# Designing a minibinder against hemerythrin

The target is hemerythrin from a Clostridiaceae bacterium.

Target sequence: MECISKDLRKEHDAILFGLTILEHLAELVRAESGYDVDDLKGMVDFFRYFADKCHHGKEEDILFPAMEIAGIPKVNGPIGVMLNEHEVGRKLIKGMDSAITGNEVDKEEFANAADLYVELLRSHISKENNVLFPMGDRRIPVSRQKELQEEFDKFEKEIMGEGKHEEVHSFIEDMEVKYLH

Starting minibinder: MTERERAIEALVDARLPEYLELKRLARKKDGGPLTPEEQARFEAANRRFFSQPLPEDLMDEVYDLFFARVDAQ

This is the structural model for those sequences.
């Protein structure tokens, strides 16, 4: 069924693939061998801009408010749980970023934050795909979902700009070739 | 009732009480913050509600029945 969560679920597939790459990079960082610092920076940028600013931004600013209007609880409810996990994820991205900003990679800080981020987001995405998104898809009126899709498209253009989705996919493909034989 | 229908009902029964508890606790915000005991119940209900992914091939039927029952409350 074509519903408001369709594009967000496709973005989840890209994020999950990025998490697999990040998990492997964390192992290489701990081993102090086999990684390129620029690739760590690229992965942090992928999670900051694609996963957080764009993807979670659409959820926070557009989807979750519409779910709340449709009667799904926010405060002391499922939406609030997801919002808290977004904030924790943001802090973990910031931790990975600070670990690679200096002259040398802080190996423990990067790898520990990466592992926690992988664990958090895998669980988070499962809850959205299997619980929250199906609920929103059924409770938000169909006419409203069409309007929300237009809001998603506008939000993406403002955050990502033209051609950015192709750039993201190309980057992730390059990381796969380089790190996931 | 078929084996498939039985499975769908069991999945709804495992989830519906937790969701209704979350809705009940969410309504309490008009009457003030949760007590420590209510906070513990909220955390437990959220954990159990989110705990297991549904089989993908049953998900639509489970949520159709789930919300039919929510709306009948």
């Amino acid at each position: 069924m074509e519903c408001i969560s369709k594009d967000l679920r496709k973005e989840h597939d890209a994020i999950l693939f990025g998490l697999t790459i990040l998990e492997h990079l964390a192992e290489l960082v701990r081993a102090e061998s086999g990684y390129d610092v620029d690739d760590l920076k690229g992965m942090v940028d992928f999670f900051r801009y694609f996963a957080d600013k764009c993807h979670h931004g659409k959820e926070e600013d557009i989807l979750f408010p519409a779910m709340e209007i449709a009667g799904i609880p926010k405060v002391n409810g499922p939406i609030g749980v997801m919002l808290n996990e977004h904030e924790v994820g943001r802090k973990l991205i910031k931790g990975m970023d600070s670990a690679i900003t200096g002259n040398e990679v802080d190996k423990e800080e990067f790898a520990n934050a990466a592992d926690l981020y992988v664990e958090l987001l895998r669980s988070h995405i499962s809850k959205e795909n299997n619980v929250l998104f199906p609920m929103g898809d059924r409770r938000i009126p169909v006419s409203r979902q069409k309007e929300l899709q237009e809001e998603f498209d506008k939000f993406e253009k403002e955050i990502m700009g033209e051609g950015k989705h192709e750039e993201v996919h190309s980057f992730i493909e390059d990381m796969e070739v380089k790190y996931l034989h | 009732m078929t084996e498939r229908e039985r499975a769908i009902e069991a999945l709804v029964d495992a989830r519906l009480p937790e969701y209704l508890e979350l809705k009940r606790l969410a309504r309490k915000k008009d009457g003030g913050p949760l007590t420590p005991e209510e906070q513990a119940r909220f955390e437990a209900a959220n954990r159990r509600f989110f705990s297991q992914p549904l089989p993908e091939d049953l998900m639509d039927e489970v949520y159709d029945l789930f919300f039919a029952r929510v709306d009948a409350q």

All structures and binding effects described here are predicted by computer, not measured at the bench.

## Where the three helices meet the target

The first variant changes A to S at position 26, in the binder's first helix, and the calculation favors it. Alanine only grazes the target's loop at P73, V75 and N76, whereas serine hydrogen-bonds to the backbone of V75. A small hydroxyl plausibly suits the exposed backbone of a loop. The binder's F49 also picks up the target's P78, and this becomes the best design so far.

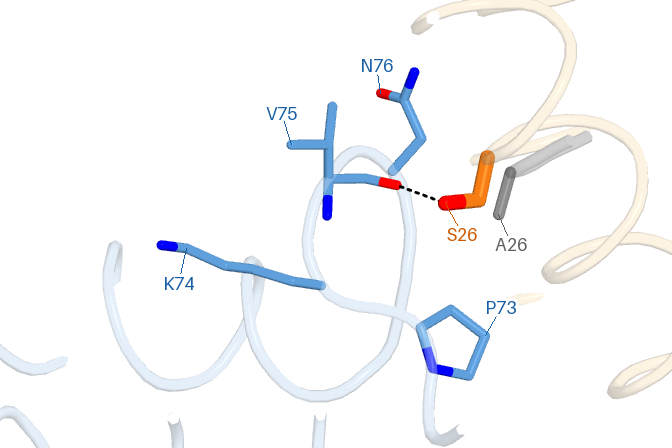
A to S at position 26 beside target P73, K74, V75 and N76, with the old side chain gray, the new one orange and target residues blue. The close-ups each come from a single predicted structure, whose polar contacts are dashed; the text goes by what most predictions agree on, which may be fewer bonds.

Next come two mutations in helix 3, M to Q at position 59 and F to W at position 67. The pair is favored and carried forward. Q59 keeps methionine's contact with the target's P134 and adds a hydrogen bond to its R9. F67 lay against target M135 and R139; the larger W67 also reaches I72 and R138, and hydrogen-bonds to the backbone of M135, which phenylalanine's ring cannot do. The binder's F66 now meets M135 too. Either mutation could account for the gain.

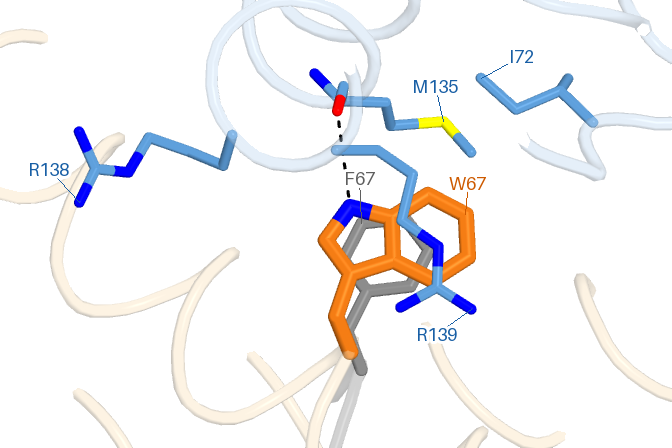
F to W at position 67, with target I72, M135, R138 and R139.

Changing L to M at position 22 in helix 1, along with F to L at position 49 in helix 2, is also favored, and both mutations stay. The flexible M22 covers the target's G77 as well as the P78 that leucine touched. L49 holds on to target V131 but gives up M135, and the backbone of the binder's L54 gains a hydrogen bond to target N130. The nonpolar surfaces may fit together better, though the two contributions can't be separated.

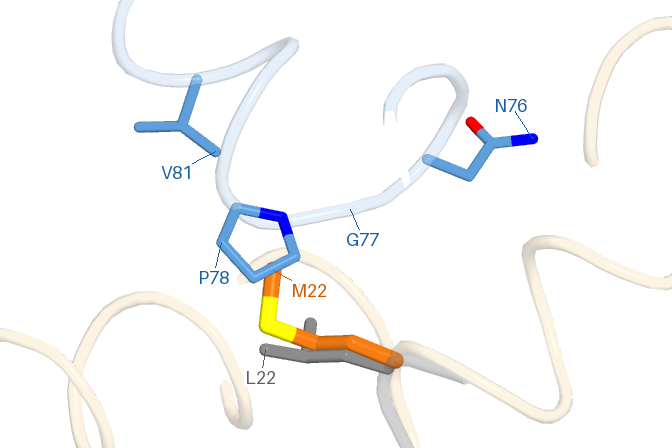
L to M at position 22, with target N76, G77, P78 and V81.

## The binder's loops and first helix

K to S at position 29, in the loop after helix 1, is strongly disfavored. The variant can no longer be placed reliably on the target. K29 touched the target's V75 in the starting design but has no consistent partner in the best design so far, so the contacts don't explain the drop. Lysine stays.

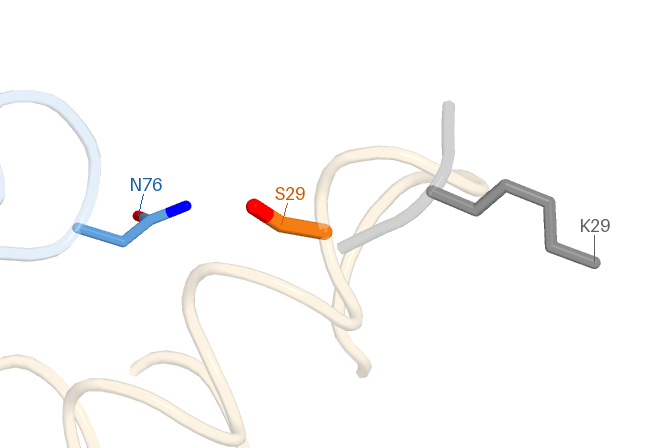
K to S at position 29 near target N76, with the variant laid onto the earlier design's pose.

In the loop before helix 3, the next variant has L to V at position 54. The calculation comes down heavily against it, and it is dropped. The backbone hydrogen bond to the target's N130 disappears, leaving valine only brushing that residue. Valine branches close to the backbone and may shift the loop. New contacts from binder K29 to target V75 and from binder P53 to target N130 evidently don't compensate.

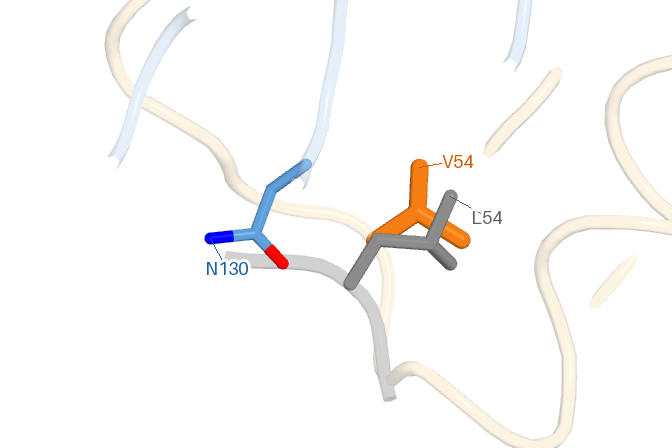
L to V at position 54, with target N130.

K to V at position 23 is strongly disfavored as well, and is set aside. The long stem of K23 rests against the target's P73, while the valine variant has no dependable binding arrangement. Valine is shorter and less comfortable in a helix, and either property could matter.

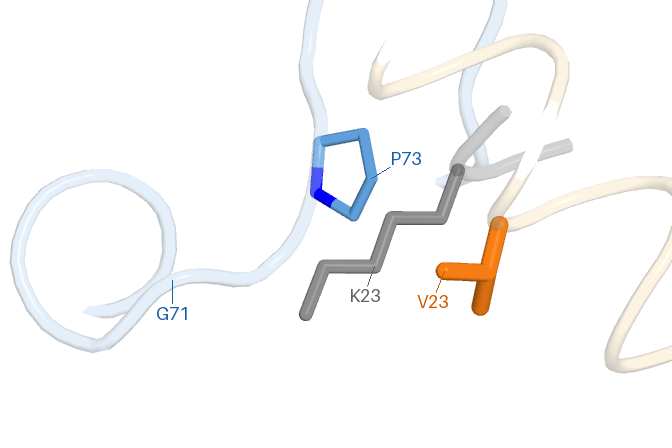
K to V at position 23 near target G71 and P73, with the variant laid onto the earlier design's pose.

## The aromatic side chains of helices 2 and 3

Two mutations now restore starting residues: L to F at position 49 and W to F at position 67. This combination is disfavored by a wide margin, so L49 and W67 remain. F49 regains the target's M135, but F67 loses I72, R138 and the hydrogen bond to the M135 backbone. The binder's Y63 gains a hydrogen bond to the backbone of target V131, while the links from binder S26 to P73, L54 to N130 and Q59 to R9 all go. The result supports keeping the pair without showing which member matters more.

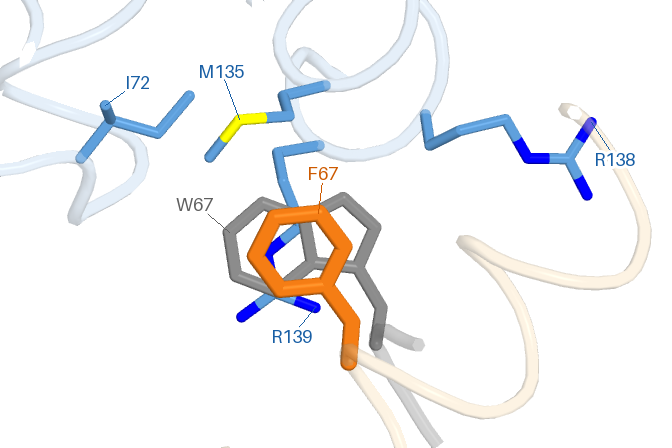
W to F at position 67, with target I72, M135, R138 and R139.

The following variant combines F to W at position 50 with D to Q at position 71. It is heavily disfavored and discarded, with no trustworthy model of the complex. F50 sits among the target's P78, V81, M82, K127 and V131, a largely nonpolar pocket that tryptophan may overfill. At the end of helix 3, neutral glutamine cannot reproduce the salt bridge between D71 and target R139. Either change could be responsible.

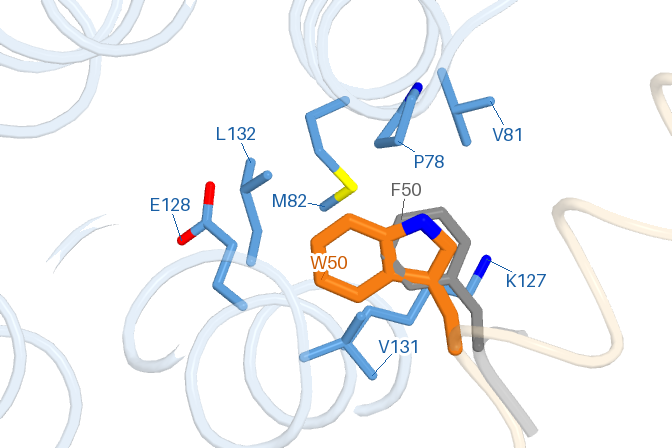
F to W at position 50 among target P78, V81, M82, K127, E128, V131 and L132, with the variant laid onto the earlier design's pose.

The calculation also strongly disfavors F to S at position 42 together with Q to F at position 59, and neither is kept. F42, in helix 2, lies against the target's N76 and V81. Q59 touches target P134 and hydrogen-bonds to R9 and the backbone of N129. The variant's position on the target is too uncertain to read contacts from, but serine offers little nonpolar surface, and phenylalanine's side chain cannot make glutamine's hydrogen bonds.

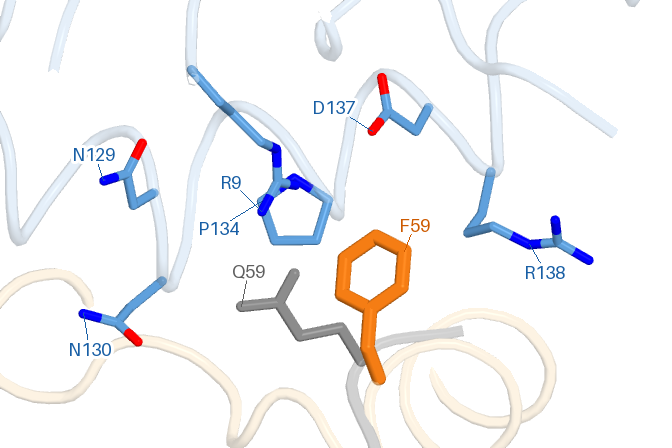
Q to F at position 59 near target R9, N129, N130, P134, D137 and R138, with the variant laid onto the earlier design's pose.

Y to F at position 63, in helix 3, is favored and gives a new best design so far. Tyrosine's hydrogen bond to the target's N130 backbone, present at the start, is already absent before this mutation. Phenylalanine keeps the contacts with target P134, M135 and R138 and adds V131, so shedding an unpaired hydroxyl probably lets the ring settle into nonpolar surroundings. Elsewhere, binder Y19 reaches target P78, and binder L54 swaps its hydrogen bond to N130 for simple packing.

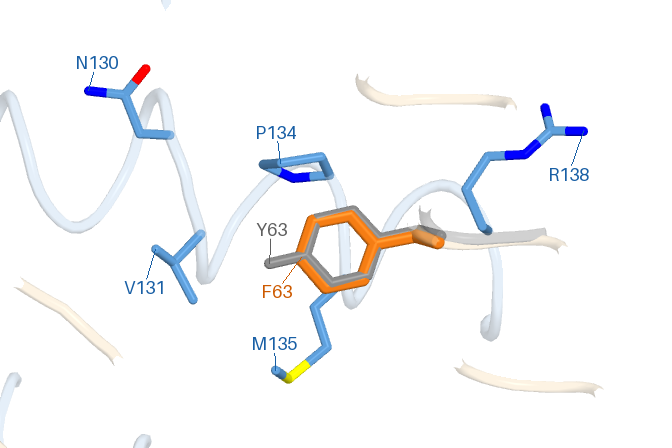
Y to F at position 63, with target N130, V131, P134, M135 and R138.

At the same site, F to W at position 63 is disfavored, so phenylalanine stays. Tryptophan touches the same target residues, and binder L49 gains M135. However, binder Q59 loses its hydrogen bonds to R9 and N129, and binder L54 leaves N130. The bigger ring seems to push its neighbors away from their partners.

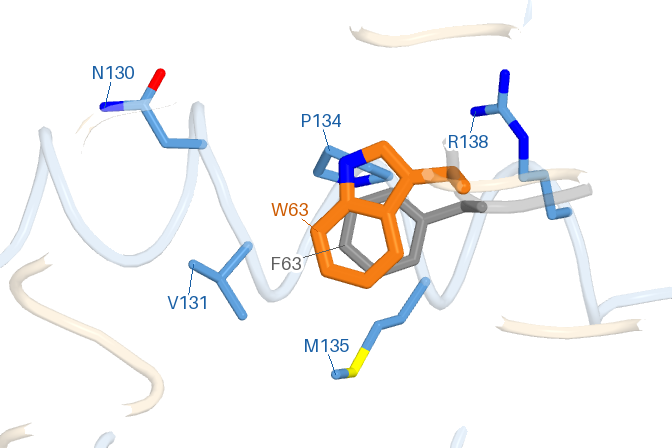
F to W at position 63, with target N130, V131, P134, M135 and R138.

Back in helix 2, F to L at position 42 is paired with F to V at position 50. The variant is strongly disfavored and goes no further. Both replacements are nonpolar, yet no convincing complex emerges. Valine may leave much of the target's pocket around P78, V81 and M82 empty, although the simultaneous loss of the F42 ring prevents a firm verdict on position 50.

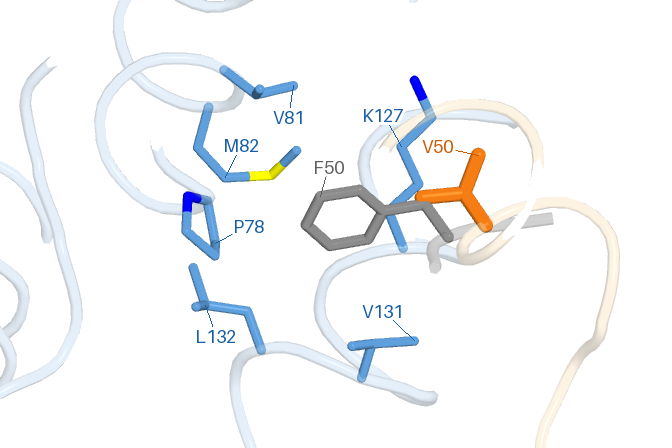
F to V at position 50 among target P78, V81, M82, K127, V131 and L132, with the variant laid onto the earlier design's pose.

## The rim of the interface

L to E at position 34, in the loop after helix 1, is disfavored by a large margin, and leucine is retained. L34 leans on the target's N76, whereas glutamate finds no lasting partner, perhaps because its charge prefers water. Binder F42 gains target G77, but binder Y19 loses P78 and the salt bridge from binder D60 to target R138 breaks, suggesting a shift across the interface.

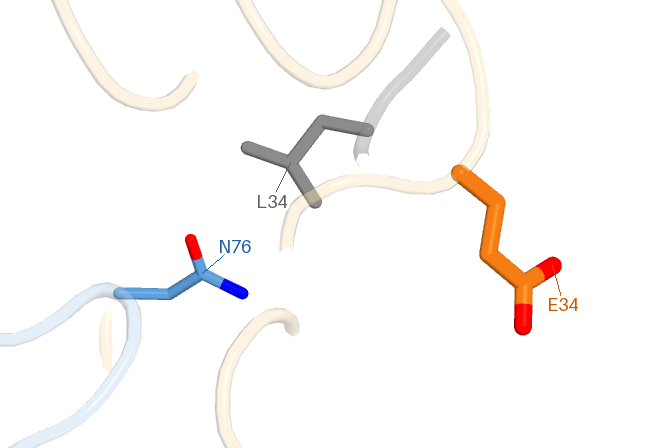
L to E at position 34, with target N76.

With D to Y at position 60, in helix 3, the calculation shows no real preference, and the mutation is not adopted. Aspartate's salt bridge with the target's R138 gives way to a ring that touches C3, P134, D137 and R138 and hydrogen-bonds to D137. Binder L54 loses its contact with target N130. The added surface appears only to offset what is given up.

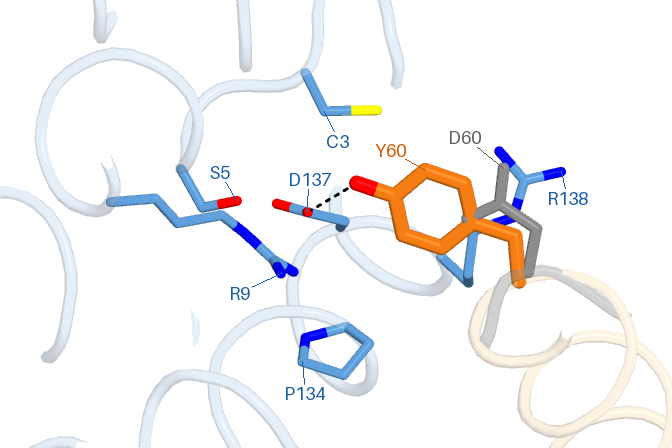
D to Y at position 60, with target C3, S5, R9, P134, D137 and R138.

The next variant joins R to L at position 15, in helix 1, with L to V at position 54. It is favored and becomes the best design so far. R15 had no regular contact, and L15 only skims the target's V131. V54 touches target N130 more lightly than leucine did, and binder Y19 loses P78, so the contacts offer little explanation. Valine alone was strongly disfavored earlier, but the backbone hydrogen bond it cost then is already gone here. Either that changed setting or L15 may make the difference.

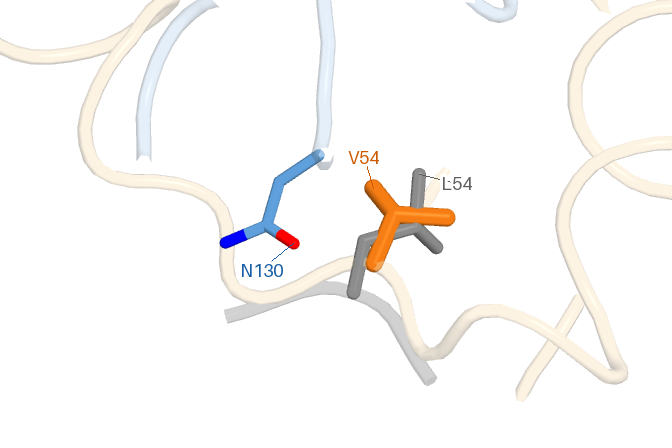
L to V at position 54, with target N130.

D to K at position 30 is neither favored nor disfavored, and aspartate stays. Neither residue holds a contact with the target from this loop position, which probably explains why reversing the charge matters so little. The binder's S26 recovers its hydrogen bond to the backbone of target V75, a bond that comes and goes between models.

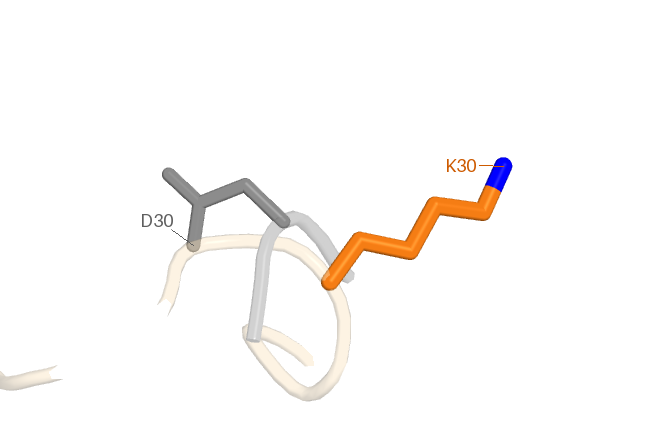
D to K at position 30, with no target residue close enough to draw.

K to S at position 29 is tried again and comes out about level, so it is not carried forward. Lysine still lacks a consistent partner, while serine hydrogen-bonds to the target's N76 and binder S26 bonds to the V75 backbone. This mutation was strongly disfavored before positions 15, 54 and 63 changed, so its predicted effect seems to depend on the surrounding design.

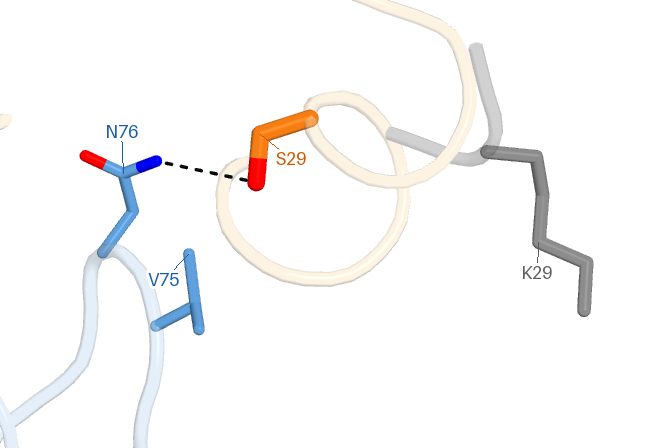
K to S at position 29 near target V75 and N76, with the old binder laid onto the new pose.

F to A at position 42, combined with P to K at position 53, leaves the calculation essentially unmoved, and neither is adopted. Alanine gives up the target's V81 and only grazes N76. K53 hydrogen-bonds to target S126, where proline merely brushed N130. Binder N46 gains target G77 and a hydrogen bond to the N76 backbone, and binder L49 reaches P78, while binder S26 loses P73. These gains may make up for the missing ring, so F42 is not indispensable in every setting.

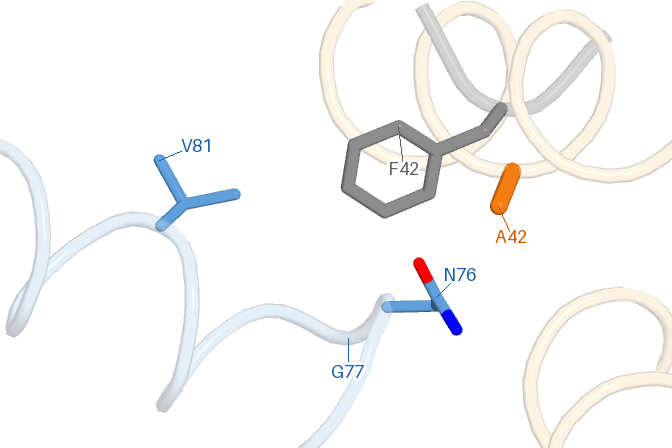
F to A at position 42, with target N76, G77 and V81.

## The whole interface

The best design overall is the one that introduced L15 and V54, and it also carries M22, S26, L49, Q59, F63 and W67. The calculation favors it far above the starting design and models its interface with confidence.

Final sequence: MTERERAIEALVDALLPEYLEMKRLSRKKDGGPLTPEEQARFEAANRRLFSQPVPEDLQDEVFDLFWARVDAQ

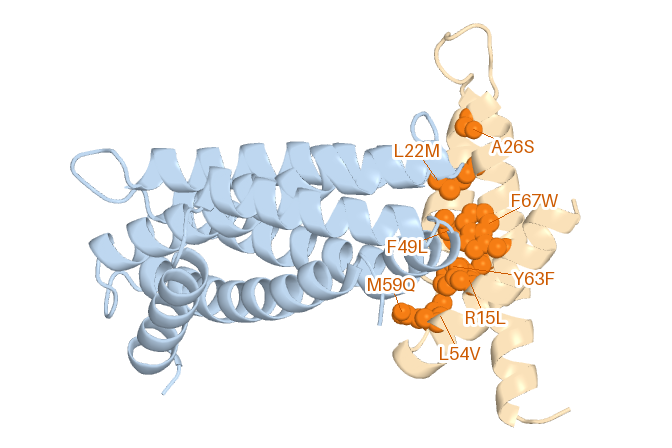
The final complex, with the target pale blue, the binder pale orange and side chains that differ from the start as orange spheres.

The predictions favor nonpolar coverage of two neighboring areas of hemerythrin. Along the target's stretch from P73 to M82, the binder uses Y19, M22, the long stem of K23, a small serine at 26 and a leucine at 34. F50 fills the pocket between P78, V81, M82, K127 and V131, flanked by L49, N46 and the more negotiable F42. Both variants that replaced F50 fared badly, though each carried a second mutation.

Around the target's P134 and M135, the predictions favor phenylalanine at binder position 63 over tyrosine or tryptophan. The favored designs have a tryptophan at 67, which both packs and donates a hydrogen bond, and a glutamine at 59, which bonds to target R9 and N129. Acidic residues at binder positions 64 and 71 pair with target R138 and R139.

The calculation argues against valine at 23, glutamate at 34 and extra bulk at 63, and it offers no reward for lysine at 30 or tyrosine at 60. Binder loop positions 29 and 54 are best judged afresh in each design, since their predicted preferences shift with the rest of the sequence.